# Mutating a nanobody against an usherin fibronectin type-III domain

Target, from human usherin: EVSPPDLWAVSATQMNVCWSPPTVQNGKITKYLVRYDNKESLAGQGLCLLVSHLQPYSQYNFSLVACTNGGCTASVSKSAWTMEALPE

Starting nanobody: QVQLQESGGGLVQPGGSLRLSCAASGDSISNYAMGWYRQAPGHQRELVAVKRVSGPEFYTESVKGRFTISRDNARKMVYLQMNSLKPEDTAVYYCNARDPSRYGANPGEYQYWGQGTQVTVSS

Modelled complex:
């Protein structure tokens, strides 16, 4: 089972997404992906990803995908809000 | 419930140092992720540094190598050591606490802010 990522709003438009390797990997991790808004972003073999171009003061749901050569497993989603921006 | 109070801000010359402190009251902070944000006039508030319950610390790129976040759970204190200060670091600095297991459903829940402390870097 893959744990959901840790989320931290960096600004009104950016989210820092970090995780730990799965405790039970059943193989060698070949990549991580971060899913949000029906998109996937490749994180490679890293443990964090900065997700940019988000909307201010909006809730986003993220899940982590961890892959071996045997396949991929997704975590449950976790949500966080981006920060407010200055009014225009 | 956690209440946060920052201190240690002030006026400093470029190249100088300051240490910001954040005193927490209420709940223990040992299970909270702690962070520092800053906001300059006319700019949105931005994250500076995070000290997680576990896992890696975060620093925004413009402060890496110059700022250090630390915490003392027994004393309920969080610190931001700021070295090699630049005029661009001028801002109000806010302490933030977040319960990482509960935060996310509503922006005002399980996240707490201090009142801020002013840091001014100028000649």

The site centred on target Trp8, surrounded by binder Ala33, Tyr37, Leu47, Val50 and Arg98. The binder's CDR2 loop reached target Asp6 and Asn16, while CDR3 followed the target strand from Lys78 to Trp81.

Numbering is sequential along each chain, not an antibody scheme. Mutated residues are always the binder's, and their contact partners the target's. Nothing was measured: all structures and outcomes were computed predictions.

## Round 1

The mutations were phenylalanine 58 to leucine and asparagine 96 to glutamate. Phe58 had rested against Val10 and Asn16; Asn96 had grazed Trp8. Against the starting design, the pair was predicted to make a far poorer binder. No reliable pose emerged, perhaps reflecting the lost ring or a charge beside Trp8.

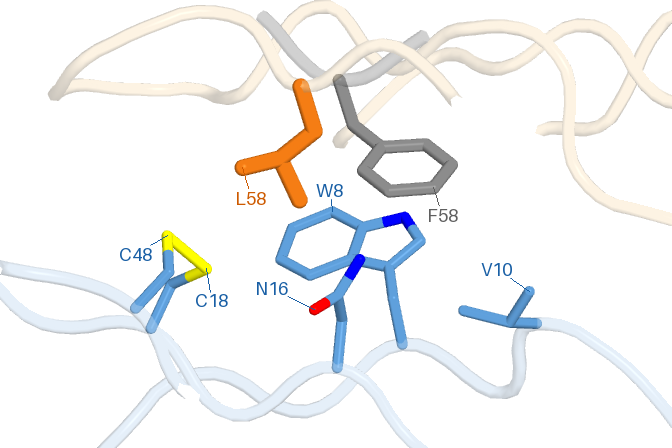
Phenylalanine 58 (gray) to leucine (orange), with target Trp8, Val10 and Asn16 in blue. These views use one predicted model apiece and draw its polar contacts as dashes; a bond that most other predictions lack is treated as absent in the text.

## Round 2

Arginine 52 to valine accompanied glycine 104 to leucine. Arg52 had salt-bridged Asp6, hydrogen-bonded Asn16 and touched Cys18; Gly104's backbone had bonded Gln59 and Ser79. Predicted binding suffered greatly. The binder could not be placed confidently, plausibly because valine cannot replace arginine's polar contacts.

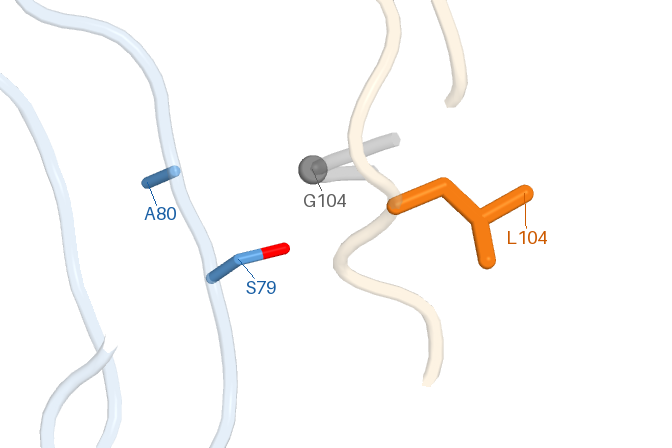
Glycine 104 to leucine, beside target Ser79 and Ala80.

## Round 3

Next came phenylalanine 58 to lysine and tyrosine 103 to phenylalanine. Phe58 had covered Val10 and Asn16, and Tyr103 had met Ala80. For modelled binding, this was highly detrimental. The pose was uncertain; charged lysine probably suited nonpolar Val10 poorly.

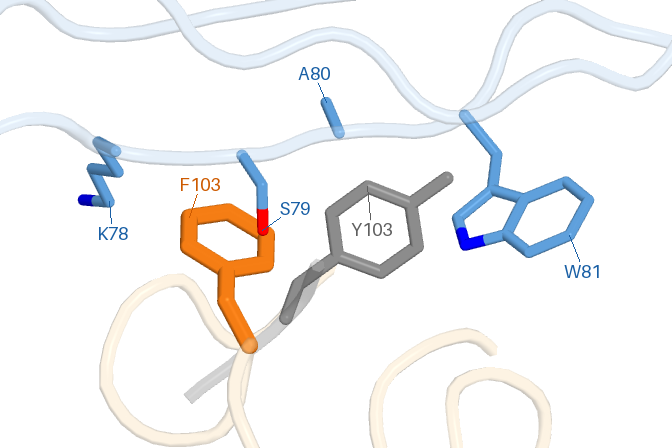
Tyrosine 103 to phenylalanine, overlaid on the earlier pose near target Lys78 to Trp81.

## Round 4

Valine 50 to tyrosine joined arginine 98 to valine. Both original residues had flanked Trp8, with Arg98 also hydrogen-bonding Leu7's backbone. The prediction was a poorer binder. Both replacements still met Trp8, and Tyr50 bonded Asn16, but the Leu7 bond vanished, as did binder Arg52's bond to Asn16. Those losses may have outweighed the gain.

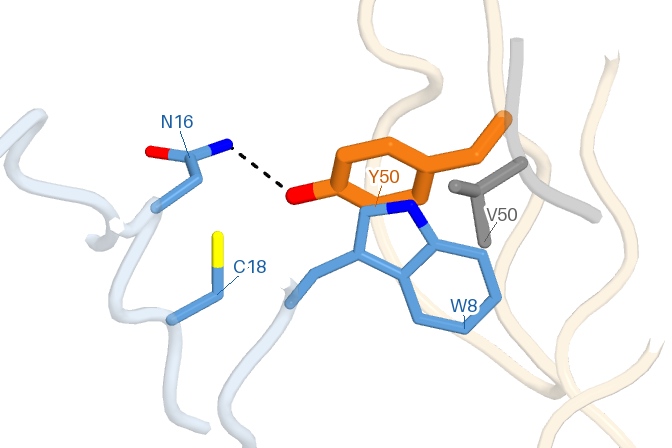
Valine 50 to tyrosine, near target Trp8, Asn16 and Cys18.

## Round 5

This round changed phenylalanine 58 to valine and proline 107 to methionine. Phe58 had contacted Val10 and Asn16; Pro107 had leaned on Tyr57 and Trp81. Computed binding fell sharply. No dependable complex formed, suggesting that one or both rings supplied important packing.

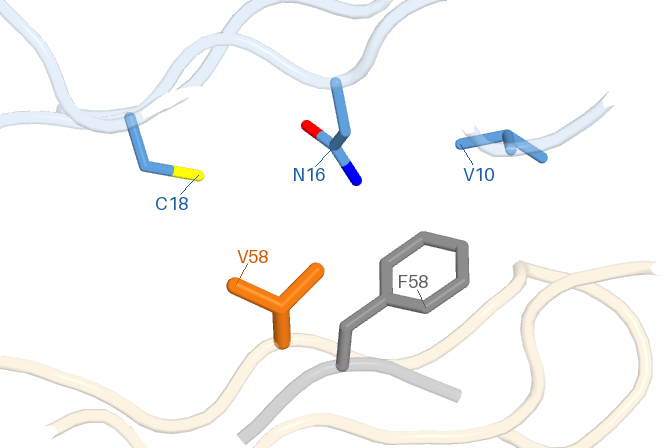
Phenylalanine 58 to valine, near target Val10, Asn16 and Cys18.

## Round 6

Arginine 98 to glutamate came with alanine 105 to valine. Arg98 had engaged Leu7 and Trp8; Ala105's backbone had bonded Trp81. The pair was strongly detrimental to predicted binding. Placement was unreliable, possibly because glutamate cannot donate arginine's hydrogen bond.

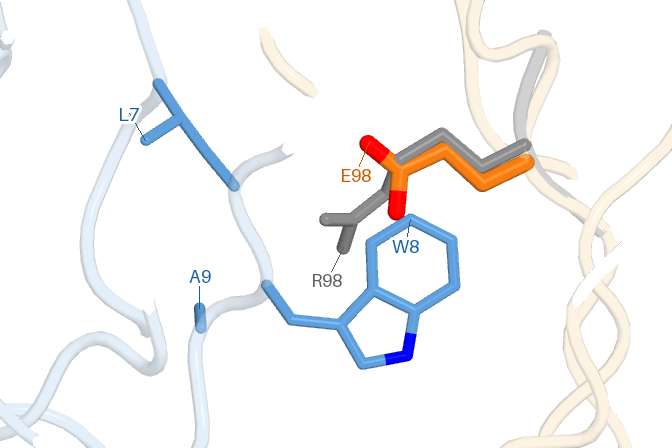
Arginine 98 to glutamate, beside target Leu7, Trp8 and Ala9.

## Round 7

The mutations were proline 100 to tryptophan and proline 107 to phenylalanine. Pro100's backbone had bonded Lys78; Pro107 had touched Tyr57 and Trp81. A much poorer binder was predicted. No convincing pose remained; the prolines may have held CDR3 in shape.

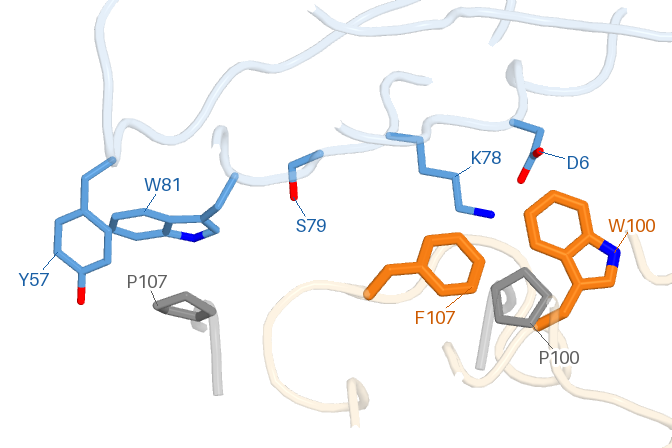
Proline 100 to tryptophan and proline 107 to phenylalanine, overlaid on the earlier pose near target Tyr57, Lys78 and Trp81.

## Round 8

Alanine 33 to asparagine accompanied phenylalanine 58 to tyrosine. Ala33 had touched Trp8; Phe58 had covered Val10 and Asn16. Predicted binding improved greatly, and both mutations were carried forward.

Both positions kept their packing, and Asn33 added a hydrogen bond to Asp6. Elsewhere, binder Ser54 gained one to Ser20. Adding polar contacts while preserving the aromatic ring probably helped, though neither mutation was tested alone.

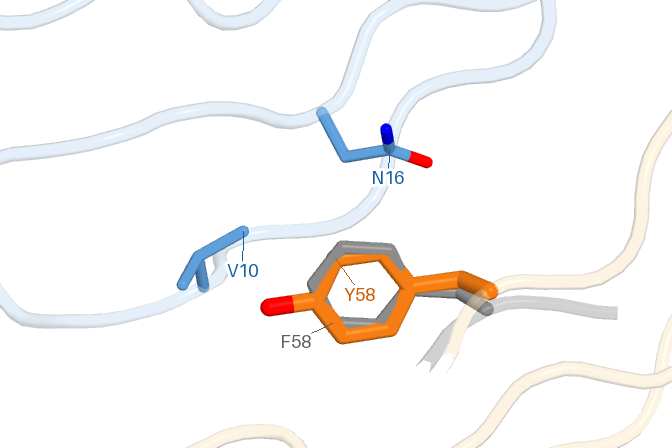
Phenylalanine 58 to tyrosine, beside target Val10 and Asn16.

## Round 9

Next were asparagine 96 to aspartate and alanine 105 to leucine. Asn96 had pressed against Trp8; Ala105's backbone had bonded Trp81. For modelled binding, this was severely detrimental. Asp96 made no lasting contact and Leu105 only brushed Trp81. Charge near Trp8 or added bulk could have been responsible.

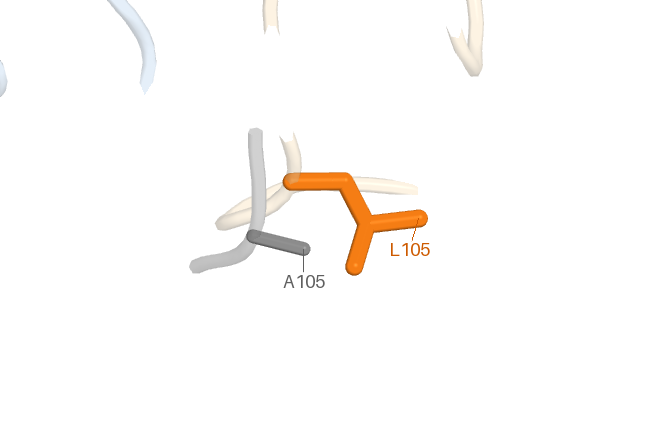
Alanine 105 to leucine, with no target residue close enough to draw.

## Round 10

Proline 100 to glycine joined tyrosine 110 to arginine. Pro100 had bonded Lys78; Tyr110 had met Ala80 and bonded Trp81's backbone. Against the best design so far, the prediction was a far poorer binder. Its position was unresolved, perhaps through a looser loop or lost aromatic packing.

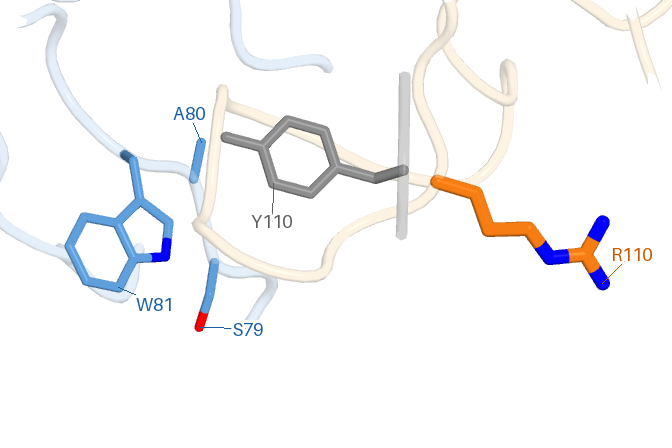
Tyrosine 110 to arginine, overlaid on the earlier pose near target Ala80 and Trp81.

## Round 11

This round changed tyrosine 58 to tryptophan and glycine 104 to glutamate. Tyr58 had covered Val10 and Asn16; Gly104's backbone had bonded Gln59. Computed binding improved, and both were kept.

Trp58 retained the same partners. Glu104 lay against Ala80 and Trp81, its backbone bonding Gln59, Ser79 and Trp81, and its side chain bonding Trp81's backbone. It plausibly fastened CDR3 to the strand, although the larger ring at 58 may have contributed.

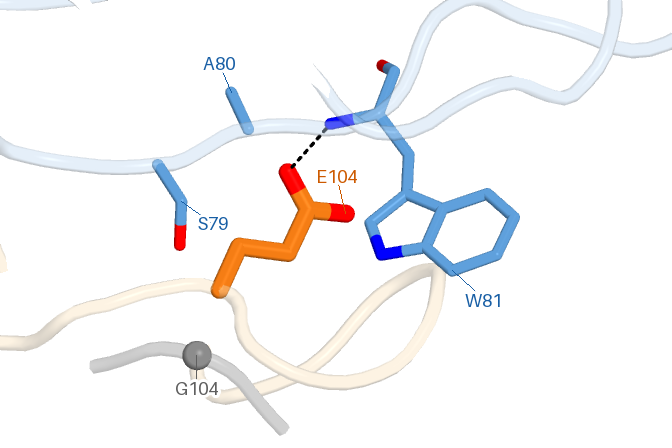
Glycine 104 to glutamate near target Ser79 to Trp81, with the old binder overlaid on the new pose.

## Round 12

Proline 56 to isoleucine came with glutamate 104 to valine. Pro56 had touched target Cys18, Leu47 and Cys48; Glu104 had gripped Ser79 to Trp81. This was highly detrimental to predicted binding. Ile56 merely skimmed Trp19 and Cys48, while Val104 kept only backbone bonds to Gln59 and Ser79. These branched replacements apparently fitted less closely.

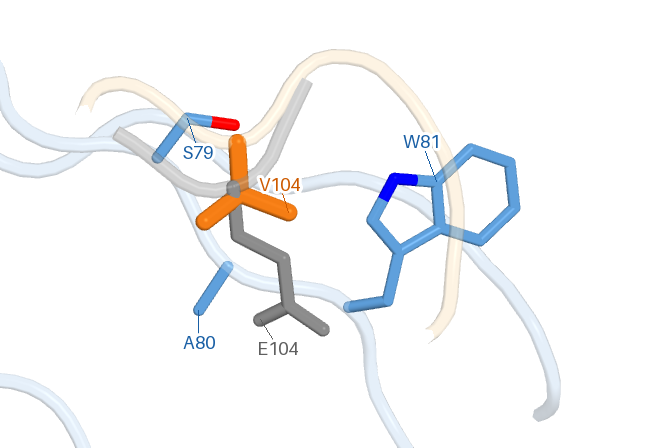
Glutamate 104 to valine, beside target Ser79, Ala80 and Trp81.

## Round 13

The mutations were tyrosine 103 to glycine and asparagine 106 to arginine. Tyr103 had grazed Lys78 and Ser79, and Asn106 had grazed Trp81. The modelled result was a much poorer binder. Both replacements stayed peripheral, while distant binder Asn33 lost its Asp6 bond. Local contacts did not explain the drop.

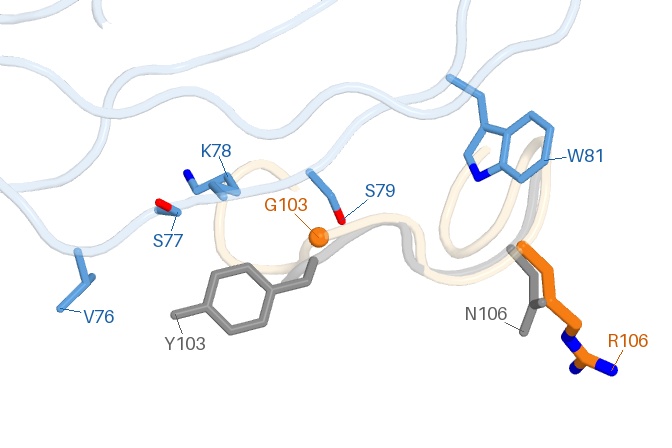
Tyrosine 103 to glycine and asparagine 106 to arginine, near target Lys78, Ser79 and Trp81.

## Round 14

Arginine 98 to leucine accompanied glutamate 104 to glycine. Arg98 had held Leu7 and Trp8; Glu104 had engaged Gln59 and Ser79 to Trp81. Predicted binding suffered heavily. Leu98 scarcely reached its partners, and Gly104 kept only a backbone bond to Ser79, so both anchors probably weakened.

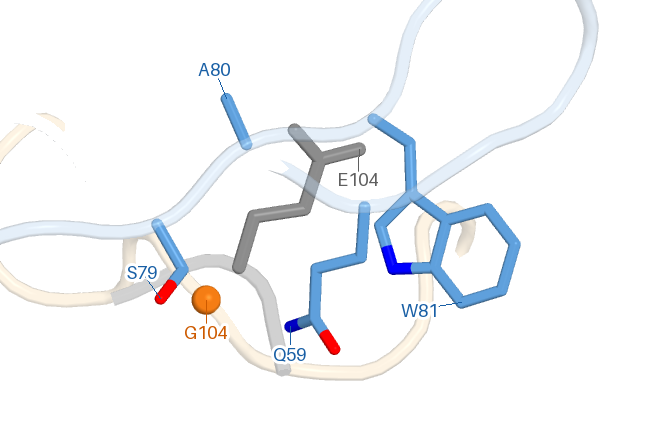
Glutamate 104 to glycine, near target Gln59, Ser79 and Trp81.

## Round 15

Next came glycine 35 to asparagine and proline 107 to phenylalanine. Gly35 had brushed Trp8; Pro107 had rested on Tyr57 and Trp81. For computed binding, this was very detrimental. No trustworthy pose appeared, possibly through crowding near Trp8 or a reshaped CDR3.

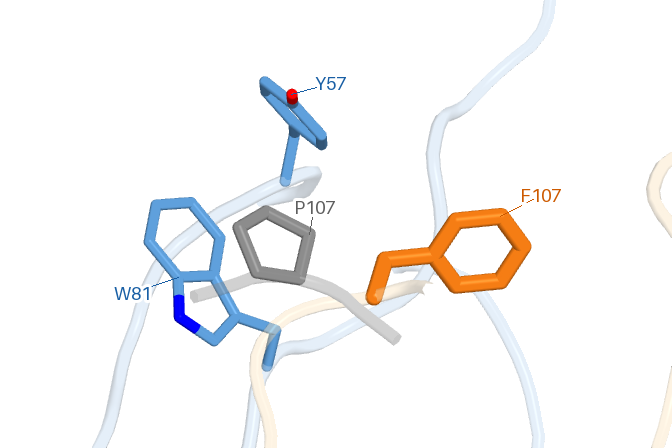
Proline 107 to phenylalanine, overlaid on the earlier pose near target Tyr57 and Trp81.

## Round 16

Glutamate 104 to methionine joined alanine 105 to threonine. Both backbones had bonded Gln59 and Trp81, with Glu104 also engaging Ser79 and Ala80. The prediction was an essentially unchanged binder, and neither was kept. Met104 covered Ala80 and Trp81 and bonded Ser79; Thr105 preserved its backbone bonds. Reach at 104 seemed more important than charge.

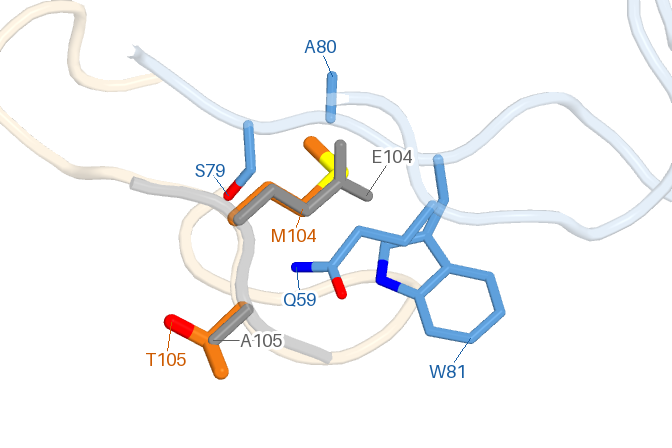
Glutamate 104 to methionine and alanine 105 to threonine, near target Gln59, Ala80 and Trp81.

## Round 17

This round changed asparagine 96 to serine and tyrosine 103 to glycine. Asn96 had pressed against Trp8; Tyr103 had skimmed Lys78 and Ser79. Predicted binding improved, and both were carried forward.

Ser96 and Gly103 touched those partners only lightly, leaving the gain unexplained. Because Gly103 also appeared in round 13, that earlier loss may have come from Arg106.

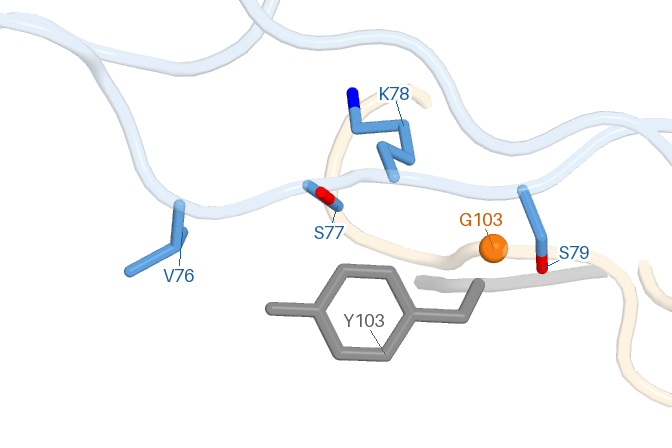
Tyrosine 103 to glycine, beside target Val76 to Ser79.

## Round 18

Arginine 52 to proline came with arginine 98 to histidine. Arg52 had engaged Asp6, Asn16 and Cys18; Arg98 had held Leu7 and Trp8. The pair was strongly detrimental to modelled binding. The complex became uncertain, probably because neither replacement matched arginine's reach and charge.

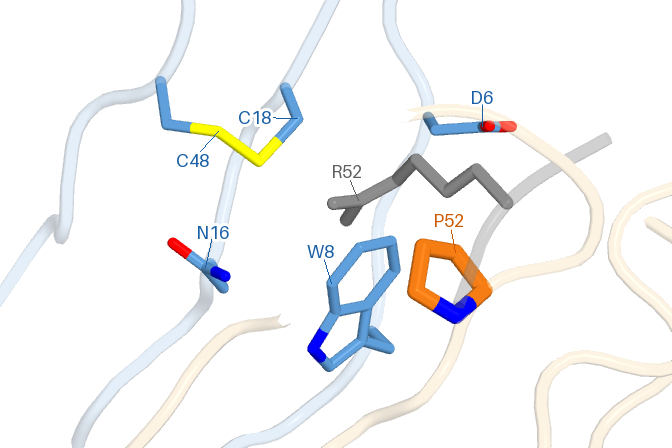
Arginine 52 to proline, near target Asp6, Asn16 and Cys18.

## Round 19

The mutations were glycine 55 to leucine and proline 100 to leucine. Their backbones had bonded Ser20 and Lys78, respectively. A far poorer binder was predicted. Leu55 met Asp6, Trp19 and Ser20, but both bonds disappeared, and binder Ser54 and Pro56 lost contacts. Leucine may have distorted either loop.

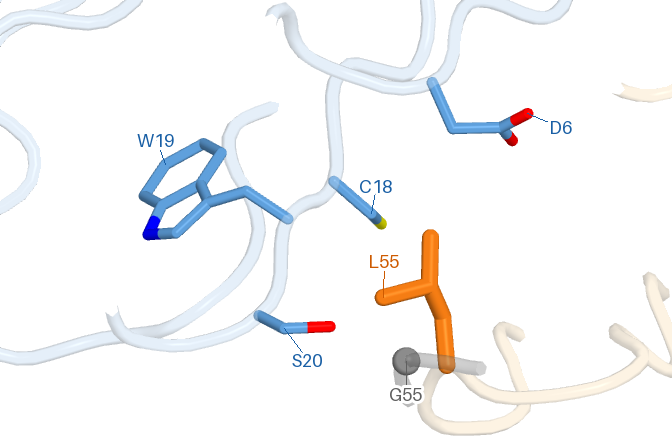
Glycine 55 to leucine, near target Asp6, Trp19 and Ser20.

## What this target wants

The best design came from round 17, with far better predicted binding than the start and a confidently modelled interface. It carried Asn33, Trp58, Ser96, Gly103 and Glu104.

Final nanobody: QVQLQESGGGLVQPGGSLRLSCAASGDSISNYNMGWYRQAPGHQRELVAVKRVSGPEWYTESVKGRFTISRDNARKMVYLQMNSLKPEDTAVYYCSARDPSRGEANPGEYQYWGQGTQVTVSS

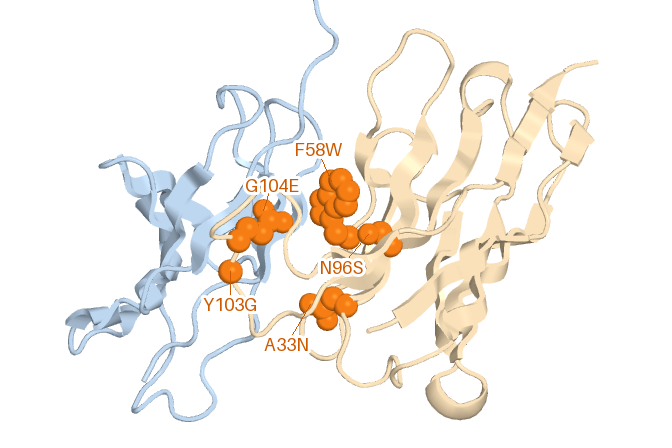
The final complex, with the target pale blue, the binder pale orange and mutated side chains as orange spheres.

The predictions favored enclosing target Trp8 with binder Tyr37, Leu47, Val50 and Arg98, and offering target Asp6 hydrogen-bond donors from binder Asn33 and Arg52. They preferred an aromatic ring at binder position 58 over target Val10, and a long side chain at 104, glutamate or methionine, against target Ala80.

Because mutations came in pairs, individual warnings remain inferences. On the binder, the predictions argued against replacing Arg52, Arg98 or the prolines at 56, 100 and 107, placing acids at 96, or putting leucine at 55 or 105.